A leucine on a loop of the target protein, HipA, sits among side chains from two helices of an 83-residue minibinder. The site also takes in a short helical stretch and a glycine-bearing loop of HipA.

Target sequence: MRKAYVSVNGIRAGILEELEGKKYQFTYLTDYQGAPVSLTMPLTNKIYDFDVFPPFFEGLLPEGIMLEALLRKYKIDKHDYFGQLIIVGQDVVGAVTIEEVI

Starting binder: MSRRERLIRRLIRIIERAIRGEADLEEFERDFVRVARRLGPDAHPIYEILYEKLRGVGDNKFNPEEMRRKLRELRREVRRLLR

A model of the two together, with the target as the first chain:
Amino acid sequence: MRKAYVSVNGIRAGILEELEGKKYQFTYLTDYQGAPVSLTMPLTNKIYDFDVFPPFFEGLLPEGIMLEALLRKYKIDKHDYFGQLIIVGQDVVGAVTIEEVI
Amino acid sequence: MSRRERLIRRLIRIIERAIRGEADLEEFERDFVRVARRLGPDAHPIYEILYEKLRGVGDNKFNPEEMRRKLRELRREVRRLLR
């Protein structure tokens, strides 16, 4: 059960949580009034549930040679999407940033 | 052609596929951010344009014709980045 803060333009927007059974939940912080994290996660709902890795965050993951290098360096499974997101979310992401909650 | 120009032209093609109805909103955004993130900090204004033009689209607030109009507006603004 891993959690990460998701920020938009440097402002914490919500928390992405990895649940059992390869499920995920994104919850906006109560006070957040900035841009939505994703076009498919508007602020009209506070909580978004996913039975697969959320497509918006999947778009942030490395591919090809960069993915291969990341998997070797960090010794993580190619299907550990949450782990991949945490690693790249600190270094590469444009308007959206990801920070693991310890 | 510079790496930046190549990435921006890829974004334009992704928008054009969506205009033609060849991608749904989820596929469009995933593909768009996958390319845009490779621009690093230069992607910030691109994200601002994306969410400004498509605000409310995920709430089904636009009919297909208005969606295409918004996508054409997005394409116009992204094209300006090549100038």

All structures and binding outcomes here are predicted by computer, not measured. Each mutant changes the binder and is compared with the reference, the best design up to that point.

## Mutant 1

What does R34D, in helix 2, do to binding?

Prediction: It ranks worse than the starting design. The arginine rests against target G59 and forms a salt bridge with target E63, whereas aspartate only grazes G59. Binder V33 also loses its hold on target G59 and L60. Placing one acid near another probably turns attraction into repulsion.

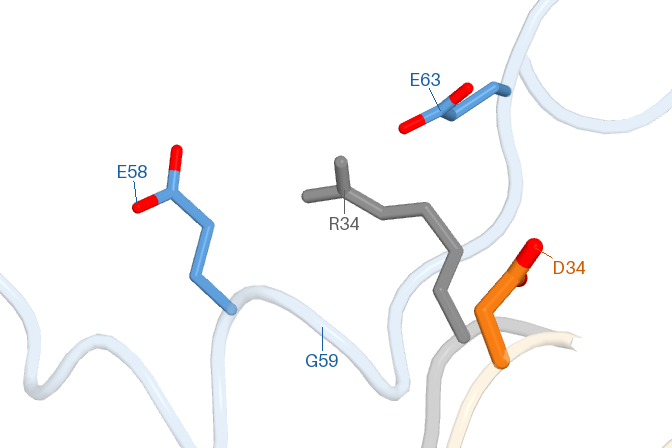
R34D near target E58, G59 and E63, with the old side chain gray, the new one orange and target residues blue. These views use one predicted model apiece and draw its polar contacts as dashes; the text follows the consensus of the predictions, so the two can differ.

## Mutant 2

How does Y47E/Y51M, in helix 3, fare?

Prediction: This is a better predicted binder and becomes the reference. The glutamate stays against target G94 and adds a hydrogen bond to the backbone of target A95. Methionine gives up tyrosine's bond to the target V37 backbone but touches target P36 as well as S38 and L39. Either change, or both, could supply the gain.

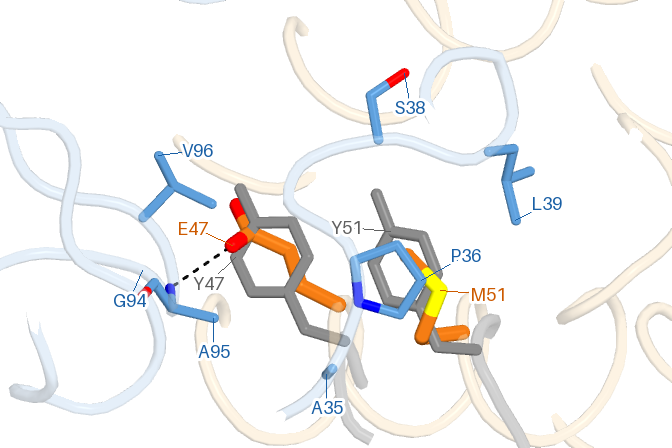
Y47E/Y51M with target P36, S38, L39, G94 and A95.

## Mutant 3

What follows from A43N, in helix 3?

Prediction: Binding is predicted to weaken greatly. The alanine lies at the edge of contact with target V93 and G94, and with asparagine the binder has no reliable placement. There may be too little room for a larger side chain.

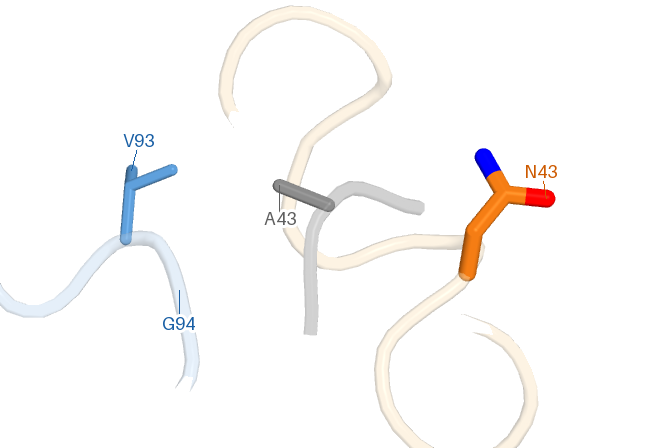
A43N laid onto the reference pose, beside target V93 and G94.

## Mutant 4

Where does R37N/G58N rank?

Prediction: It ranks far worse. In helix 2, binder R37 lies against target L60 and hydrogen-bonds to the target V96 backbone. The shorter asparagine bonds to the target V93 backbone instead and loses L60. In helix 3, binder N58 only skims the target, as glycine did, so the lost arginine is the likelier cause.

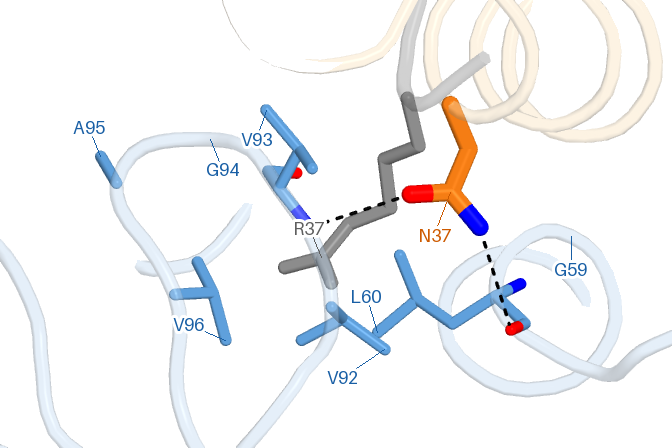
R37N among target L60, V93 and V96.

## Mutant 5

What is the effect of H44A, in helix 3?

Prediction: The change is computed to be favorable and is carried forward. Alanine loses histidine's hydrogen bond to target N9 but still meets target G94 and A95, while binder R37 gains contact with target V93. A small side chain may let the helix settle more comfortably against this loop.

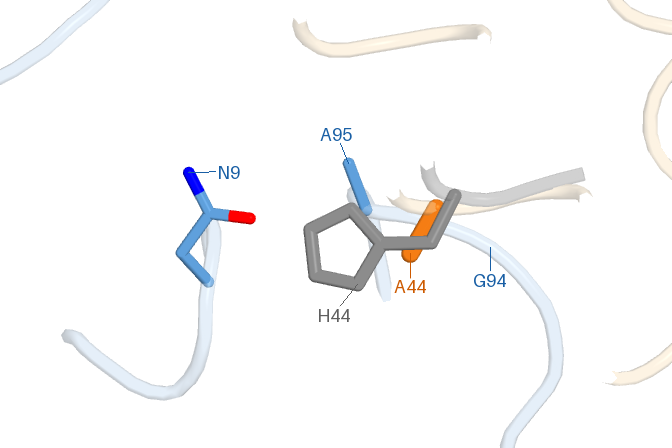
H44A beside target N9, G94 and A95.

## Mutant 6

How does E48Q/K70A compare with the reference?

Prediction: The pair is predicted to strengthen binding, and both changes are kept. In helix 3, glutamate merely touched target N9, while glutamine, whose amide can both donate and accept, also hydrogen-bonds to it. Binder position 70, in helix 4, has no lasting target contact before or after. The new bond is a plausible cause, though neither change is tested alone.

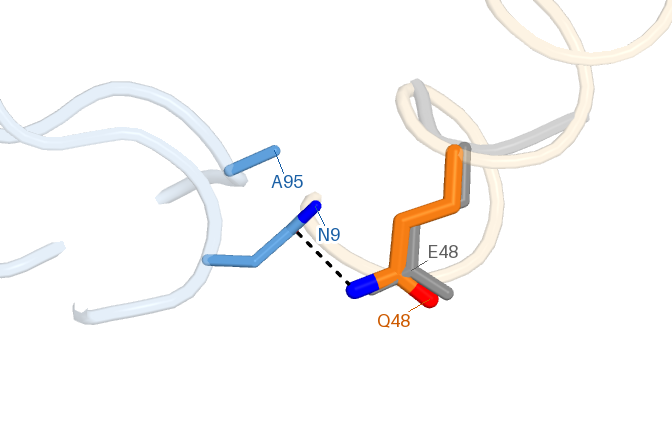
E48Q with target N9 and A95.

## Mutant 7

What happens with E29W/R30Y, in helix 2?

Prediction: The mutant is a far poorer predicted binder. Binder E29 hydrogen-bonds to target S38 and the L39 backbone and lies against target F56, while binder R30 touches target G59. The aromatic pair yields no dependable bound structure, perhaps because tryptophan cannot reproduce the glutamate's polar contacts.

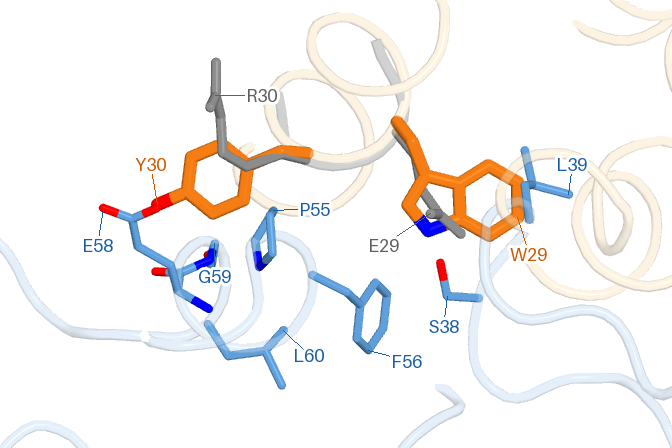
E29W/R30Y laid onto the reference pose, near target S38, L39, F56 and G59.

## Mutant 8

How does E47Q, in helix 3, affect binding?

Prediction: It is computed to be strongly unfavorable. Glutamine loses the hydrogen bond to the target A95 backbone and only brushes that loop. The bonds from binder R37 to target V93 and from binder Q48 to target N9 also disappear. A charged carboxylate is probably the better partner for this backbone.

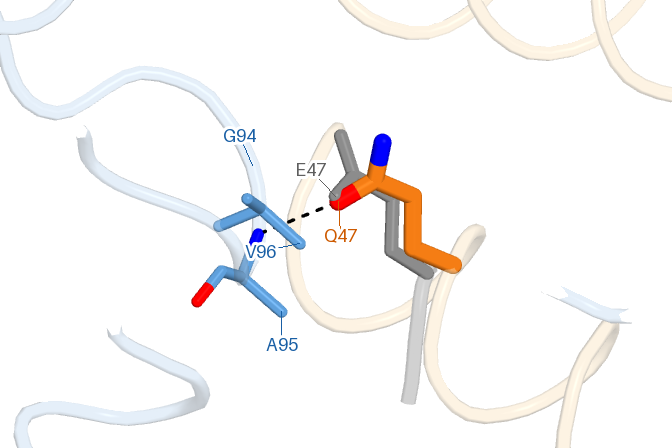
E47Q beside target G94, A95 and V96.

## Mutant 9

What comes of R34S/R37E, in helix 2?

Prediction: It ranks far below the reference. Binder R34 pairs with target E63 and bonds to the target E58 backbone, while binder R37 reaches target L60 and V93. The mutant cannot be placed with confidence. Removing both arginines and adding an acid probably suits this acidic region poorly.

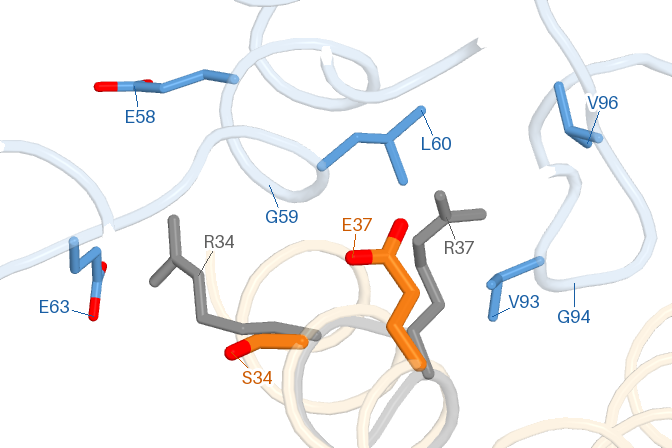
R34S/R37E laid onto the reference pose, with target E58, L60, E63 and V93.

## Mutant 10

What does R37V do by itself?

Prediction: A large loss of binding is predicted, and the bound arrangement becomes uncertain. Valine is short and has no side-chain donor, so it presumably cannot both cover target L60 and bond to the target V93 backbone as arginine does.

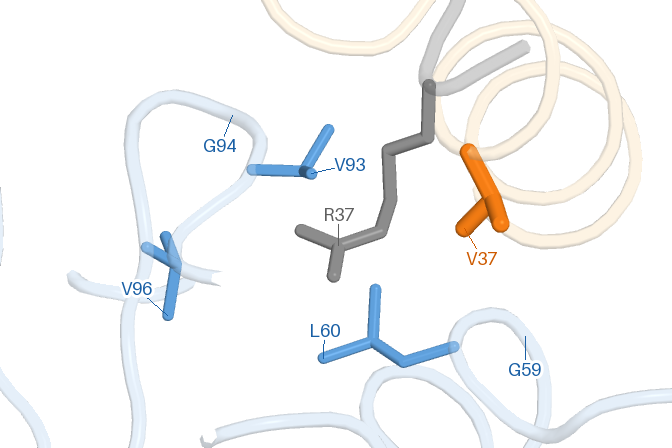
R37V laid onto the reference pose, near target L60 and V93.

## Mutant 11

How does L50I, in helix 3, rank?

Prediction: It ranks much worse. Both side chains touch target L39, so the local contact does not explain the drop. Elsewhere, binder R37 loses target V93, suggesting that branching nearer the backbone may disturb how the helices sit.

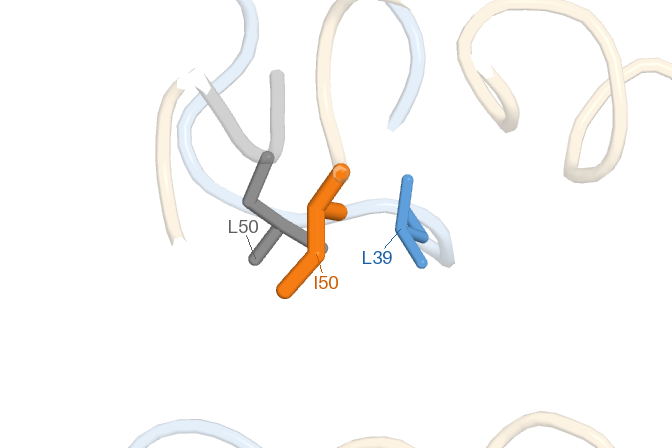
L50I beside target L39.

## Mutant 12

What is the outcome of A43K/L54I, in helix 3?

Prediction: The pair is computed to be highly unfavorable. Lysine gains a hydrogen bond to the target V93 backbone, and isoleucine keeps leucine's contact with target L39. However, the binder shifts, and its L25 leaves target L39 and T40. As with A43N, crowding is possible, though L54I may contribute.

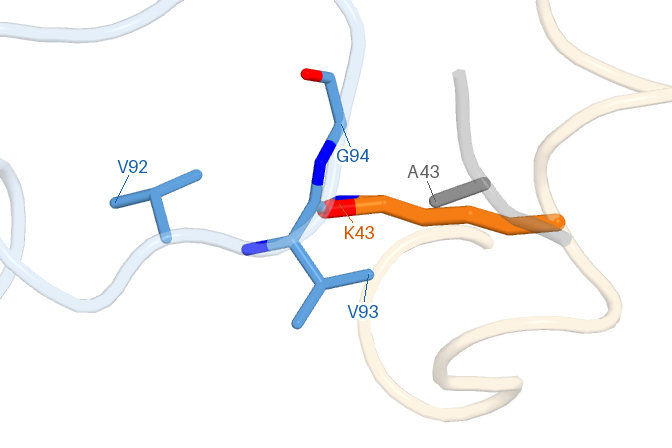
A43K with target V92, V93 and G94.

## Mutant 13

How does L25W/G58M fare?

Prediction: It makes a much poorer predicted binder. In helix 2, leucine lay against target L39 and T40, but tryptophan scarcely reaches T40. Methionine adds contact with target P36, L39 and P42, while binder R55 loses P36. The added packing apparently fails to offset what is lost.

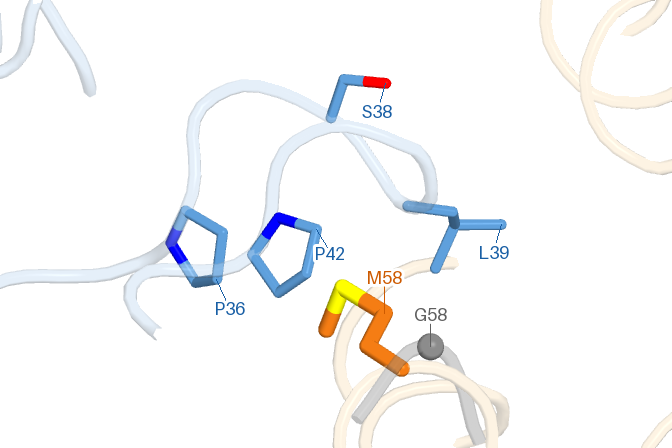
G58M near target P36, L39 and P42.

## Mutant 14

What does E26F/L50I do?

Prediction: It is predicted to weaken binding sharply. In helix 2, phenylalanine keeps glutamate's contact with target P55 and adds T40, but binder I50 no longer holds target L39. Since L50I alone ranks much worse, the phenylalanine's own effect is unclear.

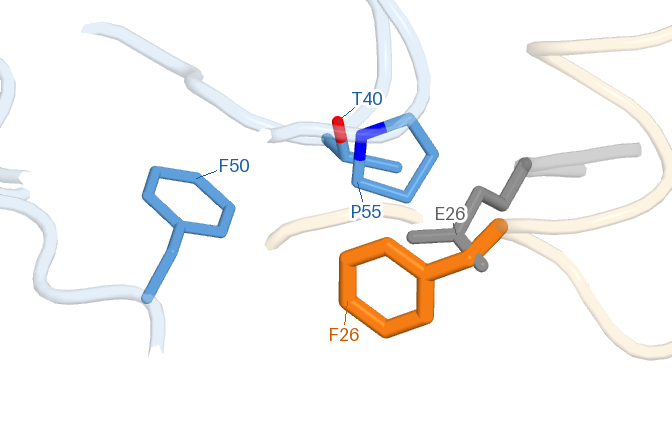
E26F among target T40, F50 and P55.

## Mutant 15

Where does R34K/M51H stand?

Prediction: This mutant ranks worse. Lysine preserves the salt bridge to target E63 but loses the bond to the target E58 backbone. Histidine keeps target S38 while giving up P36 and L39, nonpolar neighbors that probably suit methionine better. Either change could be responsible.

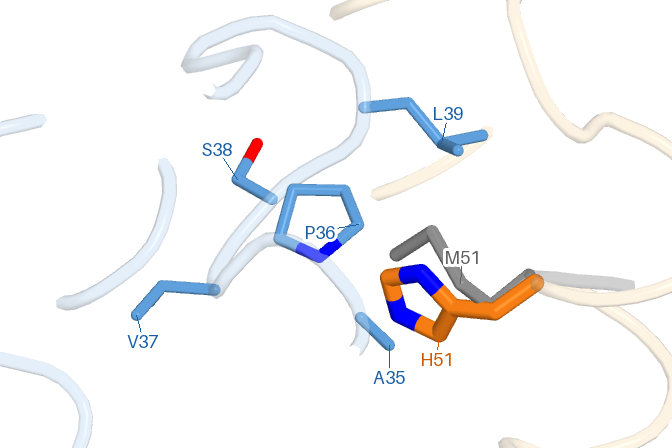
M51H beside target P36, S38 and L39.

## Mutant 16

What is the effect of R30M, in helix 2?

Prediction: Computed binding is about the same, so the reference stays. Methionine touches target G59 just as arginine does, which suggests that the charge adds little here.

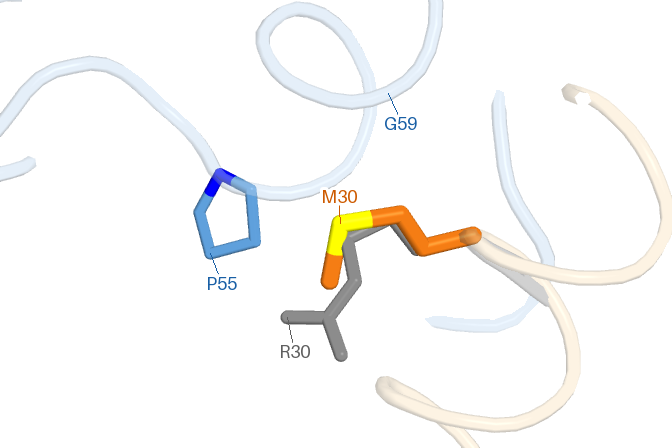
R30M with target P55 and G59.

## Mutant 17

How does L25F/R37Q, in helix 2, compare?

Prediction: It ranks far worse. No trustworthy complex emerges to show what replaces the leucine's contacts with target L39 and T40, or the arginine's with target L60 and V93. The result fits the other replacements of binder R37, although L25F may share the blame.

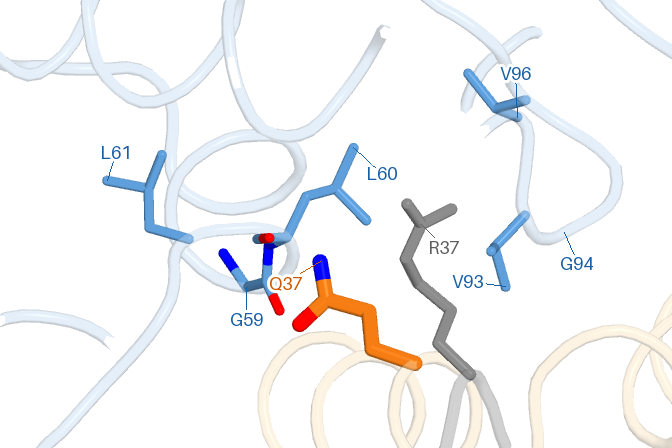
R37Q laid onto the reference pose, near target L60, V93 and V96.

## Mutant 18

What happens with R34H?

Prediction: It ranks roughly level with the reference and is not kept. Histidine trades the salt bridge for a hydrogen bond to target E63, and bonds to the backbone of target G59 instead of E58. A suitable donor thus seems able to stand in for the positive charge.

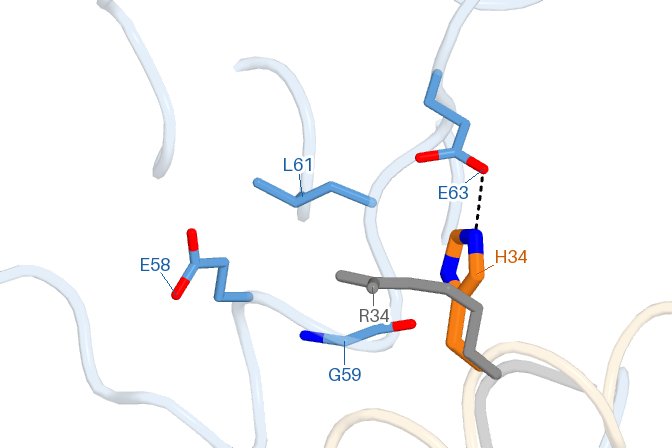
R34H beside target E58, G59 and E63.

## Mutant 19

What follows from M51F/E73A?

Prediction: Binding is predicted to be much weaker. Phenylalanine meets target A35 and P36 but loses methionine's contacts with target S38 and L39. Binder position 73, in helix 4, makes no stable target contact either way. The rigid ring is the likelier cause, though an indirect effect of E73A remains possible.

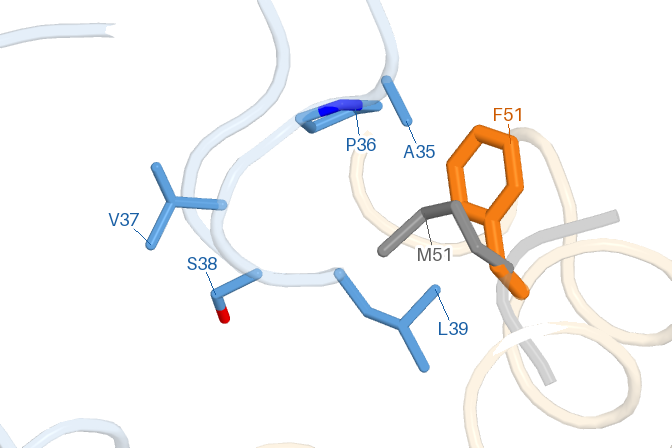
M51F with target A35, P36, S38 and L39.

## What HipA wants from a binder

The best design is mutant 6, which carries Y47E/Y51M, H44A and E48Q/K70A. It ranks far better than the start, and its interface is predicted with confidence.

Final binder: MSRRERLIRRLIRIIERAIRGEADLEEFERDFVRVARRLGPDAAPIEQILMEKLRGVGDNKFNPEEMRRALRELRREVRRLLR

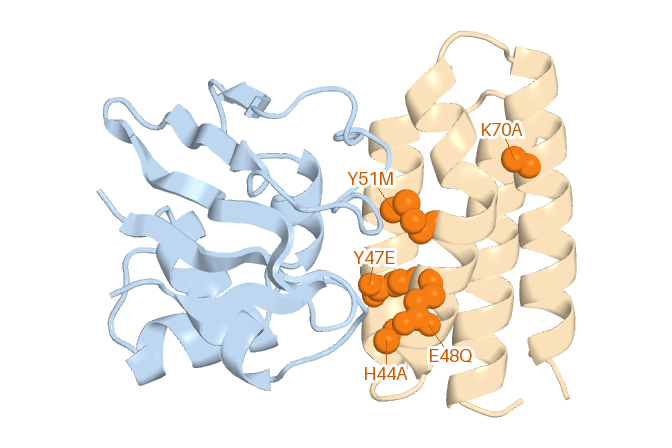
The final complex, with HipA pale blue, the binder pale orange and side chains that differ from the start as orange spheres.

Around target L39, the predictions favor aliphatic side chains, namely binder L25, L50, M51 and L54, with binder E29 bonding to the same loop. Along target V93 to A95, they favor alanines at binder positions 43 and 44 and backbone hydrogen bonds from binder R37 and E47. Binder Q48 offers an amide to target N9, and arginine or histidine at binder position 34 suits target E63. Binder position 30 accepts arginine or methionine.

The predictions disfavor replacing binder R37, neutralizing E47, or placing an acid at 34, a larger residue at 43 or isoleucine at 50. Aromatic rings at binder positions 25, 29 and 51 also look unfavorable, though that evidence comes only from paired changes.